Target: Ysc84 actin-binding domain-containing protein, from Caulobacter sp. Root655

Target sequence: MEGKLPDEKIDRAVKTMESWATSWPCDGEIGAVFFTATVNLHATVNGVPLKFFGNAGGIFGLGGDKIGGVLFSDNILALFFNTKTFEYHGFPHYTGVVFFDDDFNVLGHFEGDGIGLAGGLGGGLGGWNWDG

Starting minibinder, the first parent sequence: MSRRFRRFMRLSRRFRRLVFIFARLILRFYEDGEDLEDFIEEALELYEEMAELLEEMLELMEEEEEEEQ

A model of the two together, with the target as the first chain:
């Protein structure tokens, strides 16, 4: 497991996320019940409507809400075709989602509004699809 | 660059690093079958540390805005 996310790869991923400048408005809906959560995100990228859906396991509060934010990626095609897993972290005033491929390379991330009582940490399977 | 900006950037990097450390914890839980109680305890510790970092980062942003006035 640590072989897929060794410290060196984590350091590179953090540096990569700091460098991403290409972004799009993105909104979503989060729903959580203690140990599970659903994550829905919607973004229109260059006129193309995209939808992310993922199921997370982890530790969460109870509830749900709509959130607004920004989707970041300097390689939107890789994000669309290669996203397989994700990490979710929600706090009362800030929510983030990180998208990964099969080798846990970072493909993009979402940063948005807080999620109140539905906050927590989780991760699971998910993907991006055309929403047309 | 101000002292507050450099501190904010250090906190931001640490926060993002914790995001990936948690992703690694999730992998251990799902693939290695880690005990649920151990997973919950580790995840809560990570959440608390991340929340503290986020609060400090927000405070630094507010202080920087006040100086611009």
């Amino acid at each position: 497991m640590e072989g897929k996310l060794p410290d060196e790869k984590i350091d590179r991923a953090v540096k990569t996320m700091e460098s991403w400048a290409t972004s799009w408005p993105c909104d979503g809906e989060i729903g959580a019940v203690f140990f599970t959560a659903t994550v829905n995100l919607h973004a229109t990228v260059n006129g193309v409507p995209l939808k992310f859906f993922g199921n997370a396991g982890g530790i969460f509060g109870l509830g749900g809400d709509k959130i607004g934010g920004v989707l970041f990626s300097d390689n939107i095609l890789a994000l669309f075709f290669n996203t397989k897993t994700f990490e979710y972290h929600g706090f009362p005033h800030y929510t983030g989602v990180v998208f990964f491929d099969d080798d846990f390379n970072v493909l993009g991330h979402f940063e948005g509004d807080g999620i109140g009582l539905a906050g927590g940490l989780g991760g699971g399977l998910g993907g991006w699809n055309w929403d047309g | 660059m101000s002292r507050r900006f450099r501190r904010f950037m250090r906190l931001s990097r640490r926060f993002r690093r914790l995001v990936f450390i948690f992703a690694r914890l999730i992998l251990r839980f799902y693939e290695d079958g880690e005990d649920l109680e151990d997973f919950i305890e580790e995840a809560l510790e990570l959440y608390e540390e991340m929340a503290e970092l986020l609060e400090e980062m927000l405070e630094l942003m507010e202080e920087e805005e006040e100086e611009e006035q």

The structures and the binding effects on this page are all computed, not measured, and could be wrong.

## R16L/F22A

The R16L/F22A mutant outperformed the parent sequence in silico, and both substitutions were carried forward. Both positions are on the binder's helix 1. R16 had packed on the target's V14 and M17 and formed a salt bridge with its E111; L16 kept only the V14 contact. F22 had packed on the target's E87, L121 and G122, while A22 touched L121 alone. Elsewhere, the binder's Y30 gained an H-bond to the backbone of the target's G123, and its L46 reached L121. The new contacts are no richer overall, so they do not clearly explain the gain. One possible reason is that an uncharged leucine suits the greasy V14 better than arginine did.

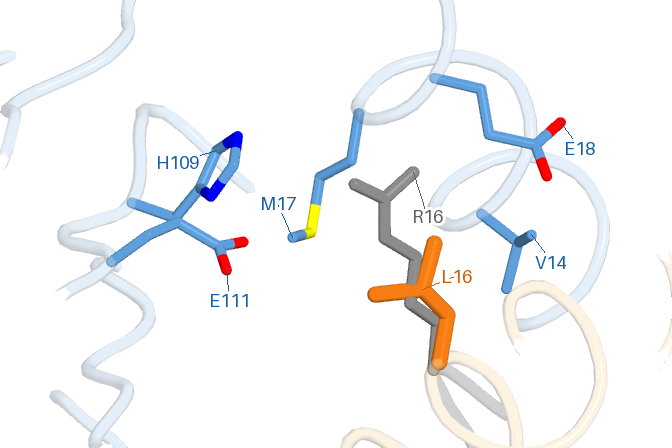
Close-up of R16L, with the old side chain in gray, the new one in orange and the target's V14, M17, E18, H109 and E111 in blue. Each close-up shows one of several predicted models, with close polar atoms joined by dashes; the text goes by what most predictions agree on, which may be fewer bonds.

## R17T/I40V

Predicted binding was far weaker for the R17T/I40V mutant, so the parent sequence stayed as it was. R17, on helix 1, had formed a salt bridge with the target's D11. I40, on helix 2, had packed on the target's F35 and I59. The model could not place this mutant with confidence, so there are no new contacts to compare. Threonine carries no charge and cannot replace the salt bridge, which probably hurt. I40V was a much milder change, from one greasy side chain to a slightly smaller one, but the two effects were not separated.

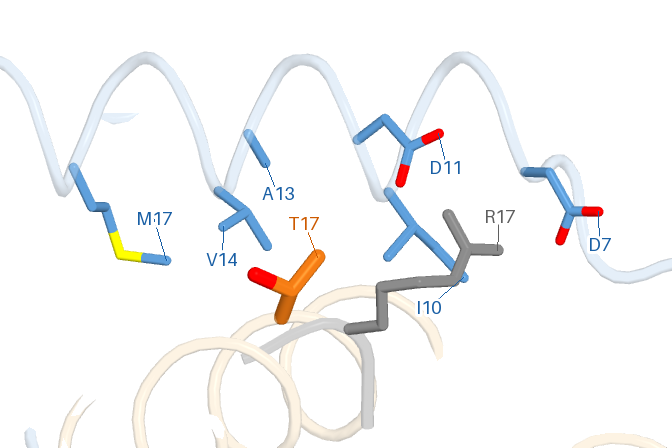
Close-up of R17T, with the target's D7, I10, D11, A13, V14 and M17.

## R24S/F39W/A43F

The R24S/F39W/A43F mutant was much less likely to bind, by the model, and none of its substitutions was kept. In the parent sequence, R24 on helix 1 packed on the target's E2 and L5, formed an H-bond to the backbone of L5 and made a salt bridge with D7. On helix 2, F39 packed on the target's G58 and A43 on its I59. No reliable placement came out for the mutant, so its contacts are unknown. Serine is short and uncharged, so the loss of the pairing with D7 is a likely contributor. The two bulkier aromatic side chains may have mattered as well, and nothing here tells the three apart.

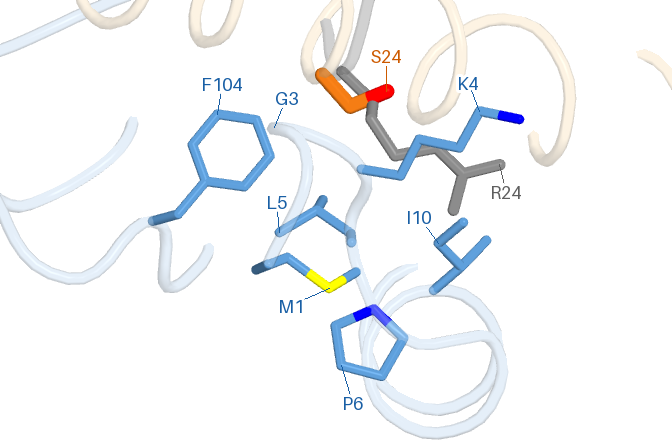
Close-up of R24S, with the target's M1, G3, K4, L5, P6, I10 and F104.

## F20M/D32E

The F20M/D32E mutant was superior to the parent sequence by the score, and both substitutions were carried forward. F20, on helix 1, had sat among the target's I10, A13, V14, M17, V98, F100 and V106. M20 kept I10, A13, M17, F100 and V106 but gave up V14 and V98. D32, near the end of the same helix, had only grazed the target's M1, and E32 had no steady contact while keeping the negative charge. The binder's R17 also gained packing on V14. Methionine is greasy and flexible, which may let it fit this pocket well, although the contact changes alone do not prove it.

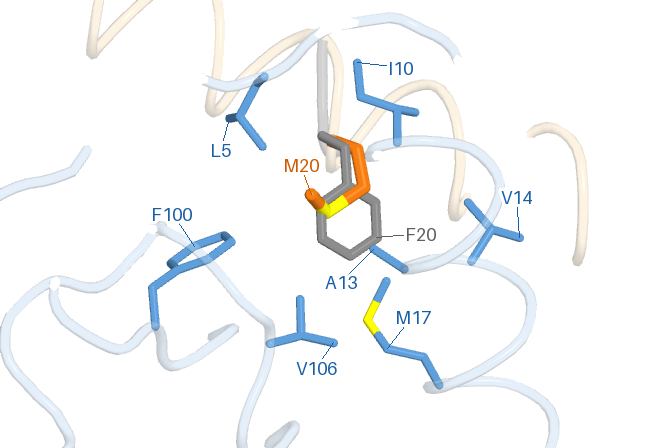
Close-up of F20M, with the target's L5, I10, A13, V14, M17, F100 and V106.

## L16I/Y47R

Predicted affinity fell sharply for the L16I/Y47R mutant, and the parent sequence was retained. On helix 1, I16 packed on the target's V14 and M17 just as L16 had. On helix 2, Y47 had formed an H-bond to the backbone of the target's G90 and packed on G90, F91 and G120. R47 kept the H-bond and packed on F91, G120 and L121. Arginine puts a positive charge where an aromatic ring had faced F91, and that may be part of the cost. Still, so many contacts survived that they do not account for so large a drop.

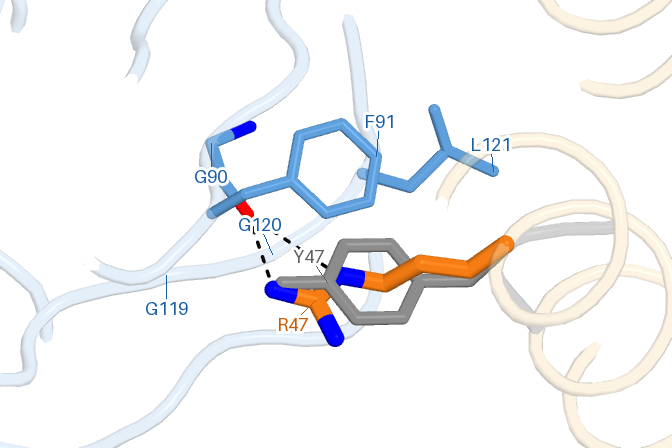
Close-up of Y47R, with the target's G90, F91, G119, G120 and L121.

## A43K/L46D

The A43K/L46D mutant strongly underperformed the parent sequence in silico and was dropped. Both positions are on helix 2 and had small, greasy contacts: A43 with the target's I59, and L46 with its L121. The mutant had no trustworthy placement at the site, so what K43 and D46 would touch is unknown. Each substitution put a charge opposite a greasy target residue, where it would have no partner, and this is the likeliest reason for the result. Which of the two did more harm cannot be said.

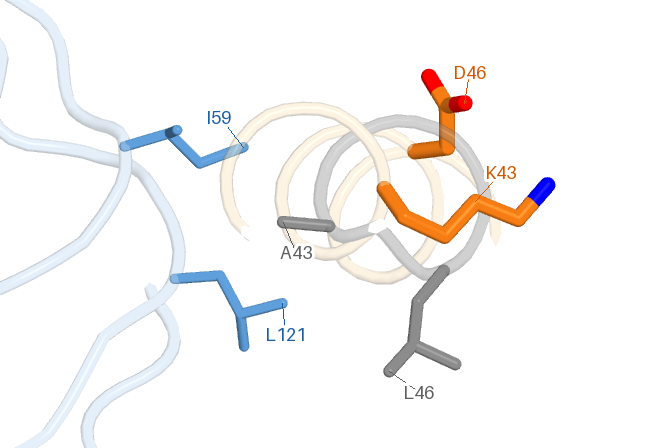
Close-up of A43K and L46D, with the mutant laid onto the earlier design's pose, beside the target's I59 and L121.

## S12R/I26L/L27I

By the model, the S12R/I26L/L27I mutant was more likely to bind than the parent sequence, and all three substitutions were carried forward. All are on helix 1. S12 had no steady contact with the target, whereas R12 formed a salt bridge with its E111, the residue that R16 had once paired with. L26 kept the packing of I26 on the target's G122 and G123 and added E87. I27 exchanged K4 for L5 and stayed on F104. The binder's M20 also reached L5, and its R17 packed on I10. The new pairing of opposite charges at E111 probably helped, but its share was not isolated.

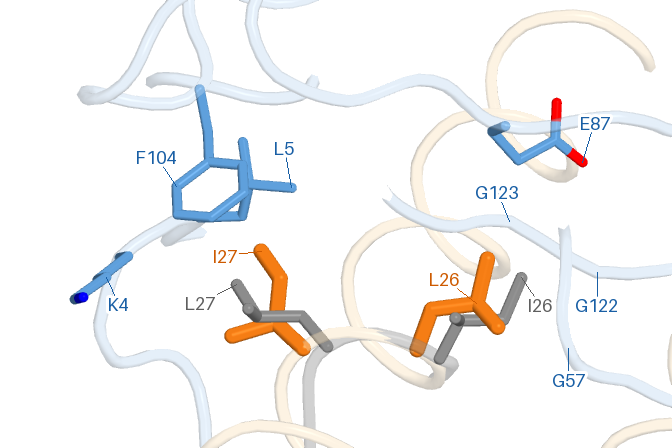
Close-up of I26L and L27I, with the target's K4, L5, G57, E87, F104, G122 and G123.

## F15M/R17N/A51W

The F15M/R17N/A51W mutant was far inferior to the parent sequence by the score, and nothing was kept. On helix 1, F15 had packed on the target's H89, F91 and Y94, and M15 held only F91. R17 had formed salt bridges with the target's D7 and D11 while packing on I10 and V14; N17 merely brushed I10, D11 and V14. On helix 2, W51 kept the F91 contact of A51 and added P92. Asparagine has no charge to offer the two aspartates, which probably weakened predicted binding, as may the lost aromatic contacts of F15. The bulk of W51 cannot be ruled out either.

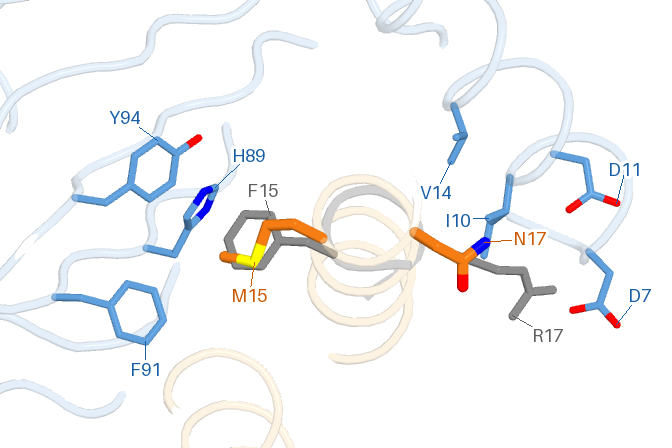
Close-up of R17N and F15M, with the target's D7, I10, D11, V14, H89, F91 and Y94.

## R28Q/E42G/E45R

Predicted affinity was essentially unchanged in the R28Q/E42G/E45R mutant, and the parent sequence was kept. R28, late in helix 1, had packed on the target's M1. Q28 still did so and added an H-bond to the backbone of M1. E42 and E45, on helix 2, had no steady contact with the target before or after substitution. It is unsurprising that changes away from the interface made little difference, and the extra H-bond at M1 brought no visible benefit.

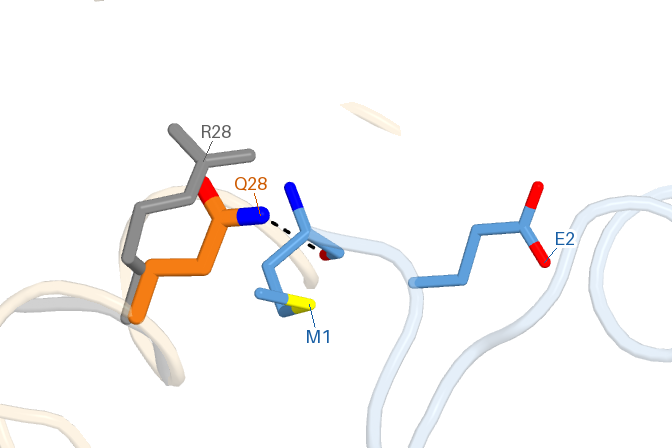
Close-up of R28Q, with the target's M1 and E2.

## V19Y/A51I

Predicted binding was much weaker for the V19Y/A51I mutant, so the parent sequence stood. V19, on helix 1, had packed on the target's H89. Y19 kept that contact, added packing on Y94 and V98, and formed an H-bond to Y94. I51, on helix 2, packed on the target's F91 as A51 had. Meanwhile the binder's F15 lost its contact with H89. On paper Y19 gained more than it lost, so the contacts do not explain the result. Both new side chains are larger than the old ones, and crowding is a possible cause.

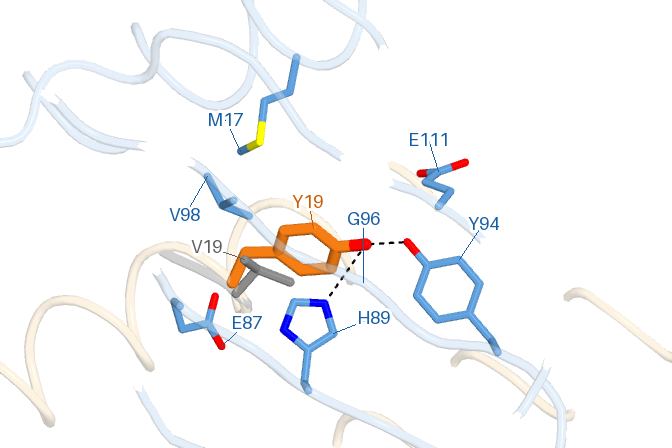
Close-up of V19Y, with the target's M17, E87, H89, Y94, G96, V98 and E111.

## E49Q/A51S

The E49Q/A51S mutant scored level with the parent sequence, which was left unchanged. Both positions are on helix 2. E49 had no steady contact with the target, and neither did Q49. S51 packed on the target's F91 just as A51 had. Serine is nearly as small as alanine, which probably explains why it was tolerated here.

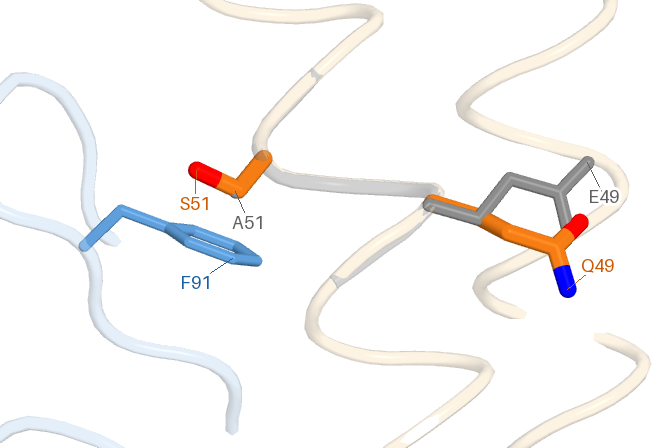
Close-up of A51S and E49Q, with the target's F91.

## R4S/R28Q/E49Q

The model saw no real difference between the R4S/R28Q/E49Q mutant and the parent sequence, so no substitution was carried forward. R4, near the start of helix 1, and E49, on helix 2, made no steady contact with the target in either form. Q28 again packed on the target's M1 and formed an H-bond to its backbone, where R28 had only packed. The binder's I27 also picked up the target's K4. Removing a positive charge at position 4 and a negative one at 49 had no visible cost, in keeping with their place outside the interface.

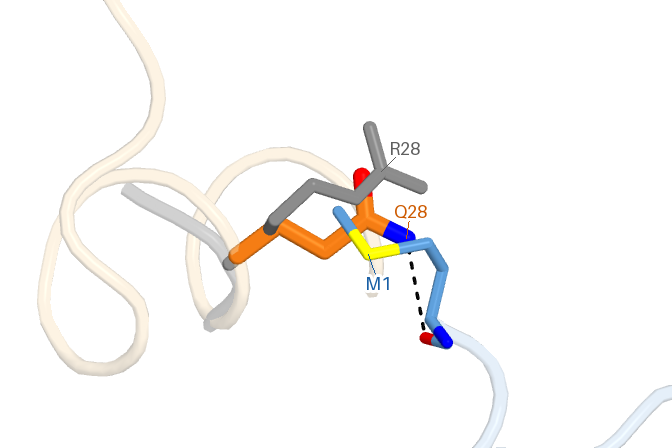
Close-up of R28Q, with the target's M1.

## F15M/M20T/F39L

The F15M/M20T/F39L mutant was far less likely to bind, by the model, and was set aside. In the parent sequence, F15 packed on the target's H89, F91 and Y94, and M20 on its L5, I10, A13, M17, F100 and V106, both from helix 1. F39, on helix 2, packed on G58. The mutant could not be placed with confidence, so its own contacts are unknown. Threonine is shorter and more polar than methionine and probably fills the greasy pocket poorly, but the other two substitutions may share the blame.

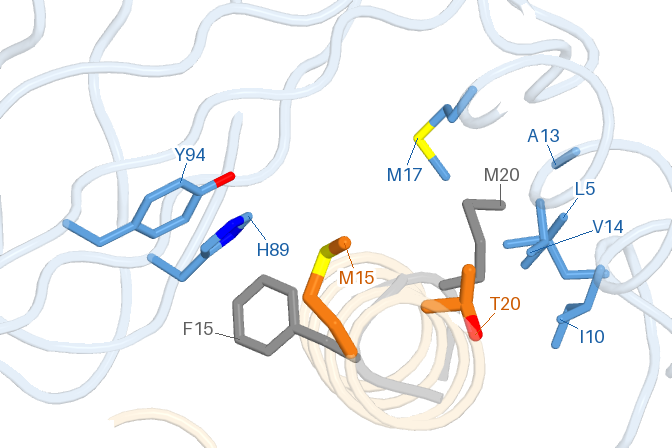
Close-up of M20T and F15M, with the mutant laid onto the earlier design's pose, beside the target's L5, I10, A13, V14, M17, H89 and Y94.

## R28Q/Y30F/L36R

The R28Q/Y30F/L36R mutant matched the parent sequence in predicted binding, and the parent was kept. Y30, at the end of helix 1, had formed H-bonds to the backbone of the target's G57 and G123. F30 has no hydroxyl and packed on G57 instead. Q28 made no steady contact this time, so the packing on the target's M1 was lost, and position 36 on helix 2 touched nothing in either form. The binder's F39 gained the target's I59. The Y30 H-bonds therefore seem to add little to the prediction, unless another change offset their loss.

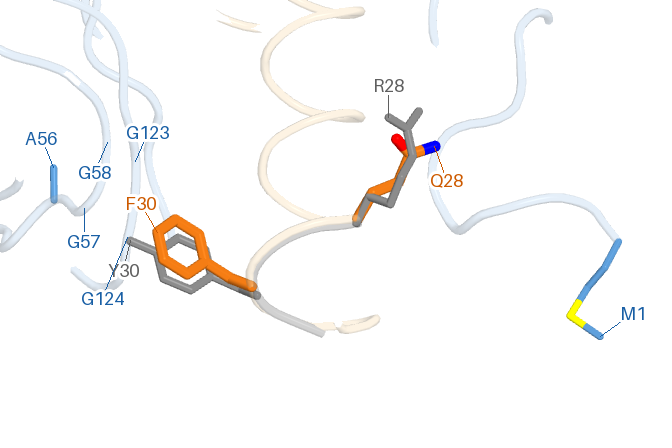
Close-up of Y30F and R28Q, with the target's M1, A56, G57, G58, G123 and G124.

## F15Q/A22E/F39L

The F15Q/A22E/F39L mutant was inferior to the parent sequence by the score, a plain drop, and was not kept. On helix 1, Q15 only skimmed the target's H89 and Y94, where F15 had packed on both and on F91. E22 still packed on the target's L121 and formed an H-bond to the backbone of G122, but it also lay close to E87, which has the same negative charge. On helix 2, L39 lost the contact of F39 with G58. Repulsion between E22 and E87 is a plausible reason, alongside the lost aromatic packing at position 15.

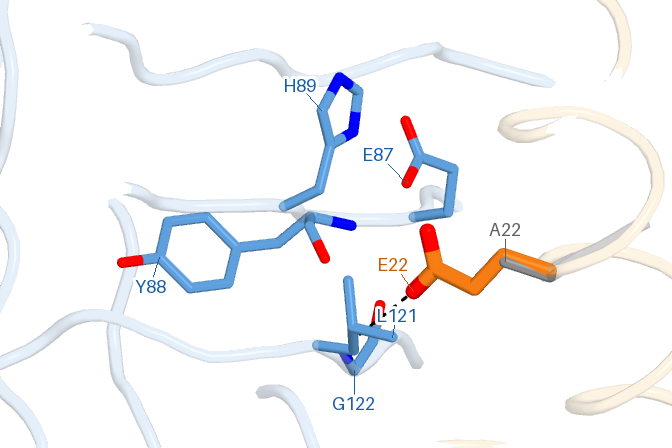
Close-up of A22E, with the target's E87, Y88, H89, L121 and G122.

## S2T/R28Q

Predicted affinity neither rose nor fell noticeably in the S2T/R28Q mutant, and the parent sequence remained in place. Position 2, at the start of helix 1, had no steady contact with the target as serine or as threonine. Q28 exchanged the packing of R28 on the target's M1 for an H-bond to its backbone. The binder's V19 also gained packing on V98. A positive charge at position 28 does not appear to be needed.

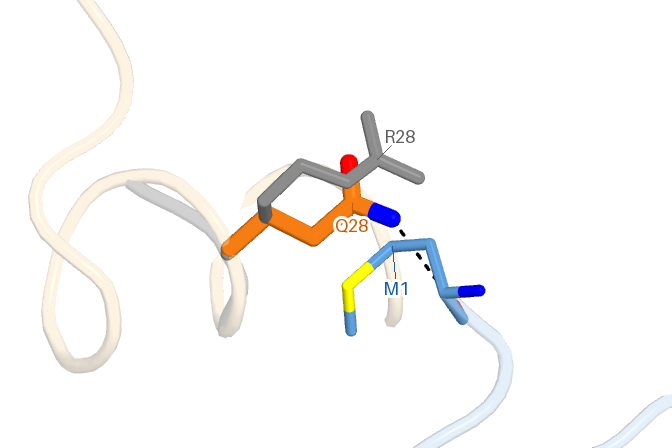
Close-up of R28Q, with the target's M1.

## R24Q/L46F

The R24Q/L46F mutant underperformed the parent sequence in silico by a wide margin, and neither substitution was kept. On helix 1, Q24 kept the H-bond to the backbone of the target's L5 and the packing on I10. It formed an H-bond to D7 in place of the salt bridge made by R24. On helix 2, F46 packed on the target's H89, F91 and L121, where L46 had barely met L121. The binder's F15 meanwhile left H89 and F91 for H109 and E111, and its R17 lost the salt bridge with D7. Losing positive charge near D7 probably hurt, and the larger F46 may have displaced F15.

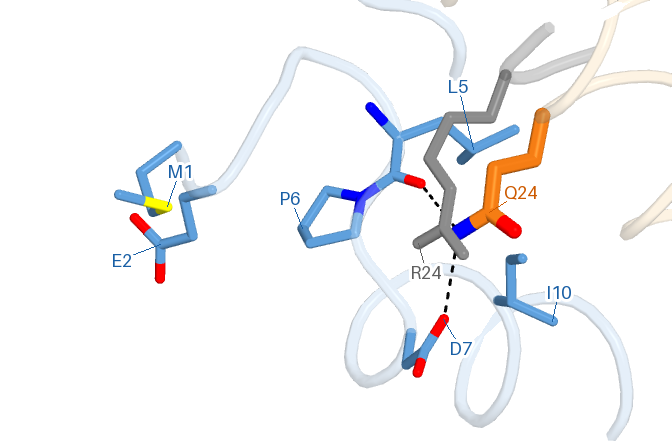
Close-up of R24Q, with the target's M1, E2, L5, P6, D7 and I10.

## Final design

The best design overall was the S12R/I26L/L27I mutant, which also carries R16L, F22A, F20M and D32E. Its predicted binding was far stronger than that of the starting design.

Final sequence: MSRRFRRFMRLRRRFLRLVMIAARLLIRFYEEGEDLEDFIEEALELYEEMAELLEEMLELMEEEEEEEQ

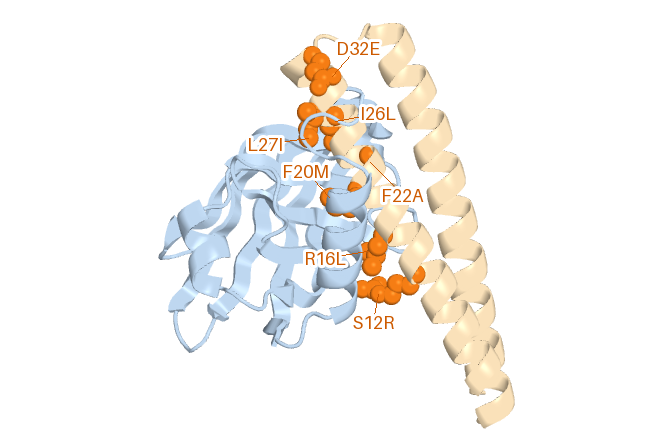
The whole final complex, with the target in pale blue, the binder in pale orange and the side chains that differ from the start as orange spheres.

## What this target wants from a binder

The predictions favor a helix 1 that combines positive charge with greasy packing. R17 and R24 face the target's acidic D7, and R17 also reaches D11. Every uncharged replacement tried at either position came in a mutant that fell far behind, though always with other substitutions. R12 can pair with E111, which leaves position 16 free for leucine against V14 and M17.

Position 20 needs a greasy side chain for the pocket around I10, M17, F100 and V106. Methionine came with a gain, and threonine with a large loss. F15 looks best left aromatic against H89, F91 and Y94, since both M and Q there came with losses. Position 22 appears to favor something small and uncharged, because glutamate sits too near E87.

On helix 2, the predictions favor keeping Y47 by G90 and F91, F39 by G58, and a small A43 by I59. At position 51, alanine and serine did equally well, whereas isoleucine and tryptophan appeared only in mutants that did far worse. Charge at positions 43 and 46 is best avoided, and so, more tentatively, is extra bulk at 19, 43, 46 and 51.

Positions 2, 4, 28, 36, 42, 45 and 49 tolerated change, which makes them reasonable places to adjust other properties. Adding contacts is not a goal in itself: Y19 and F46 both gained them in mutants predicted to bind much less well.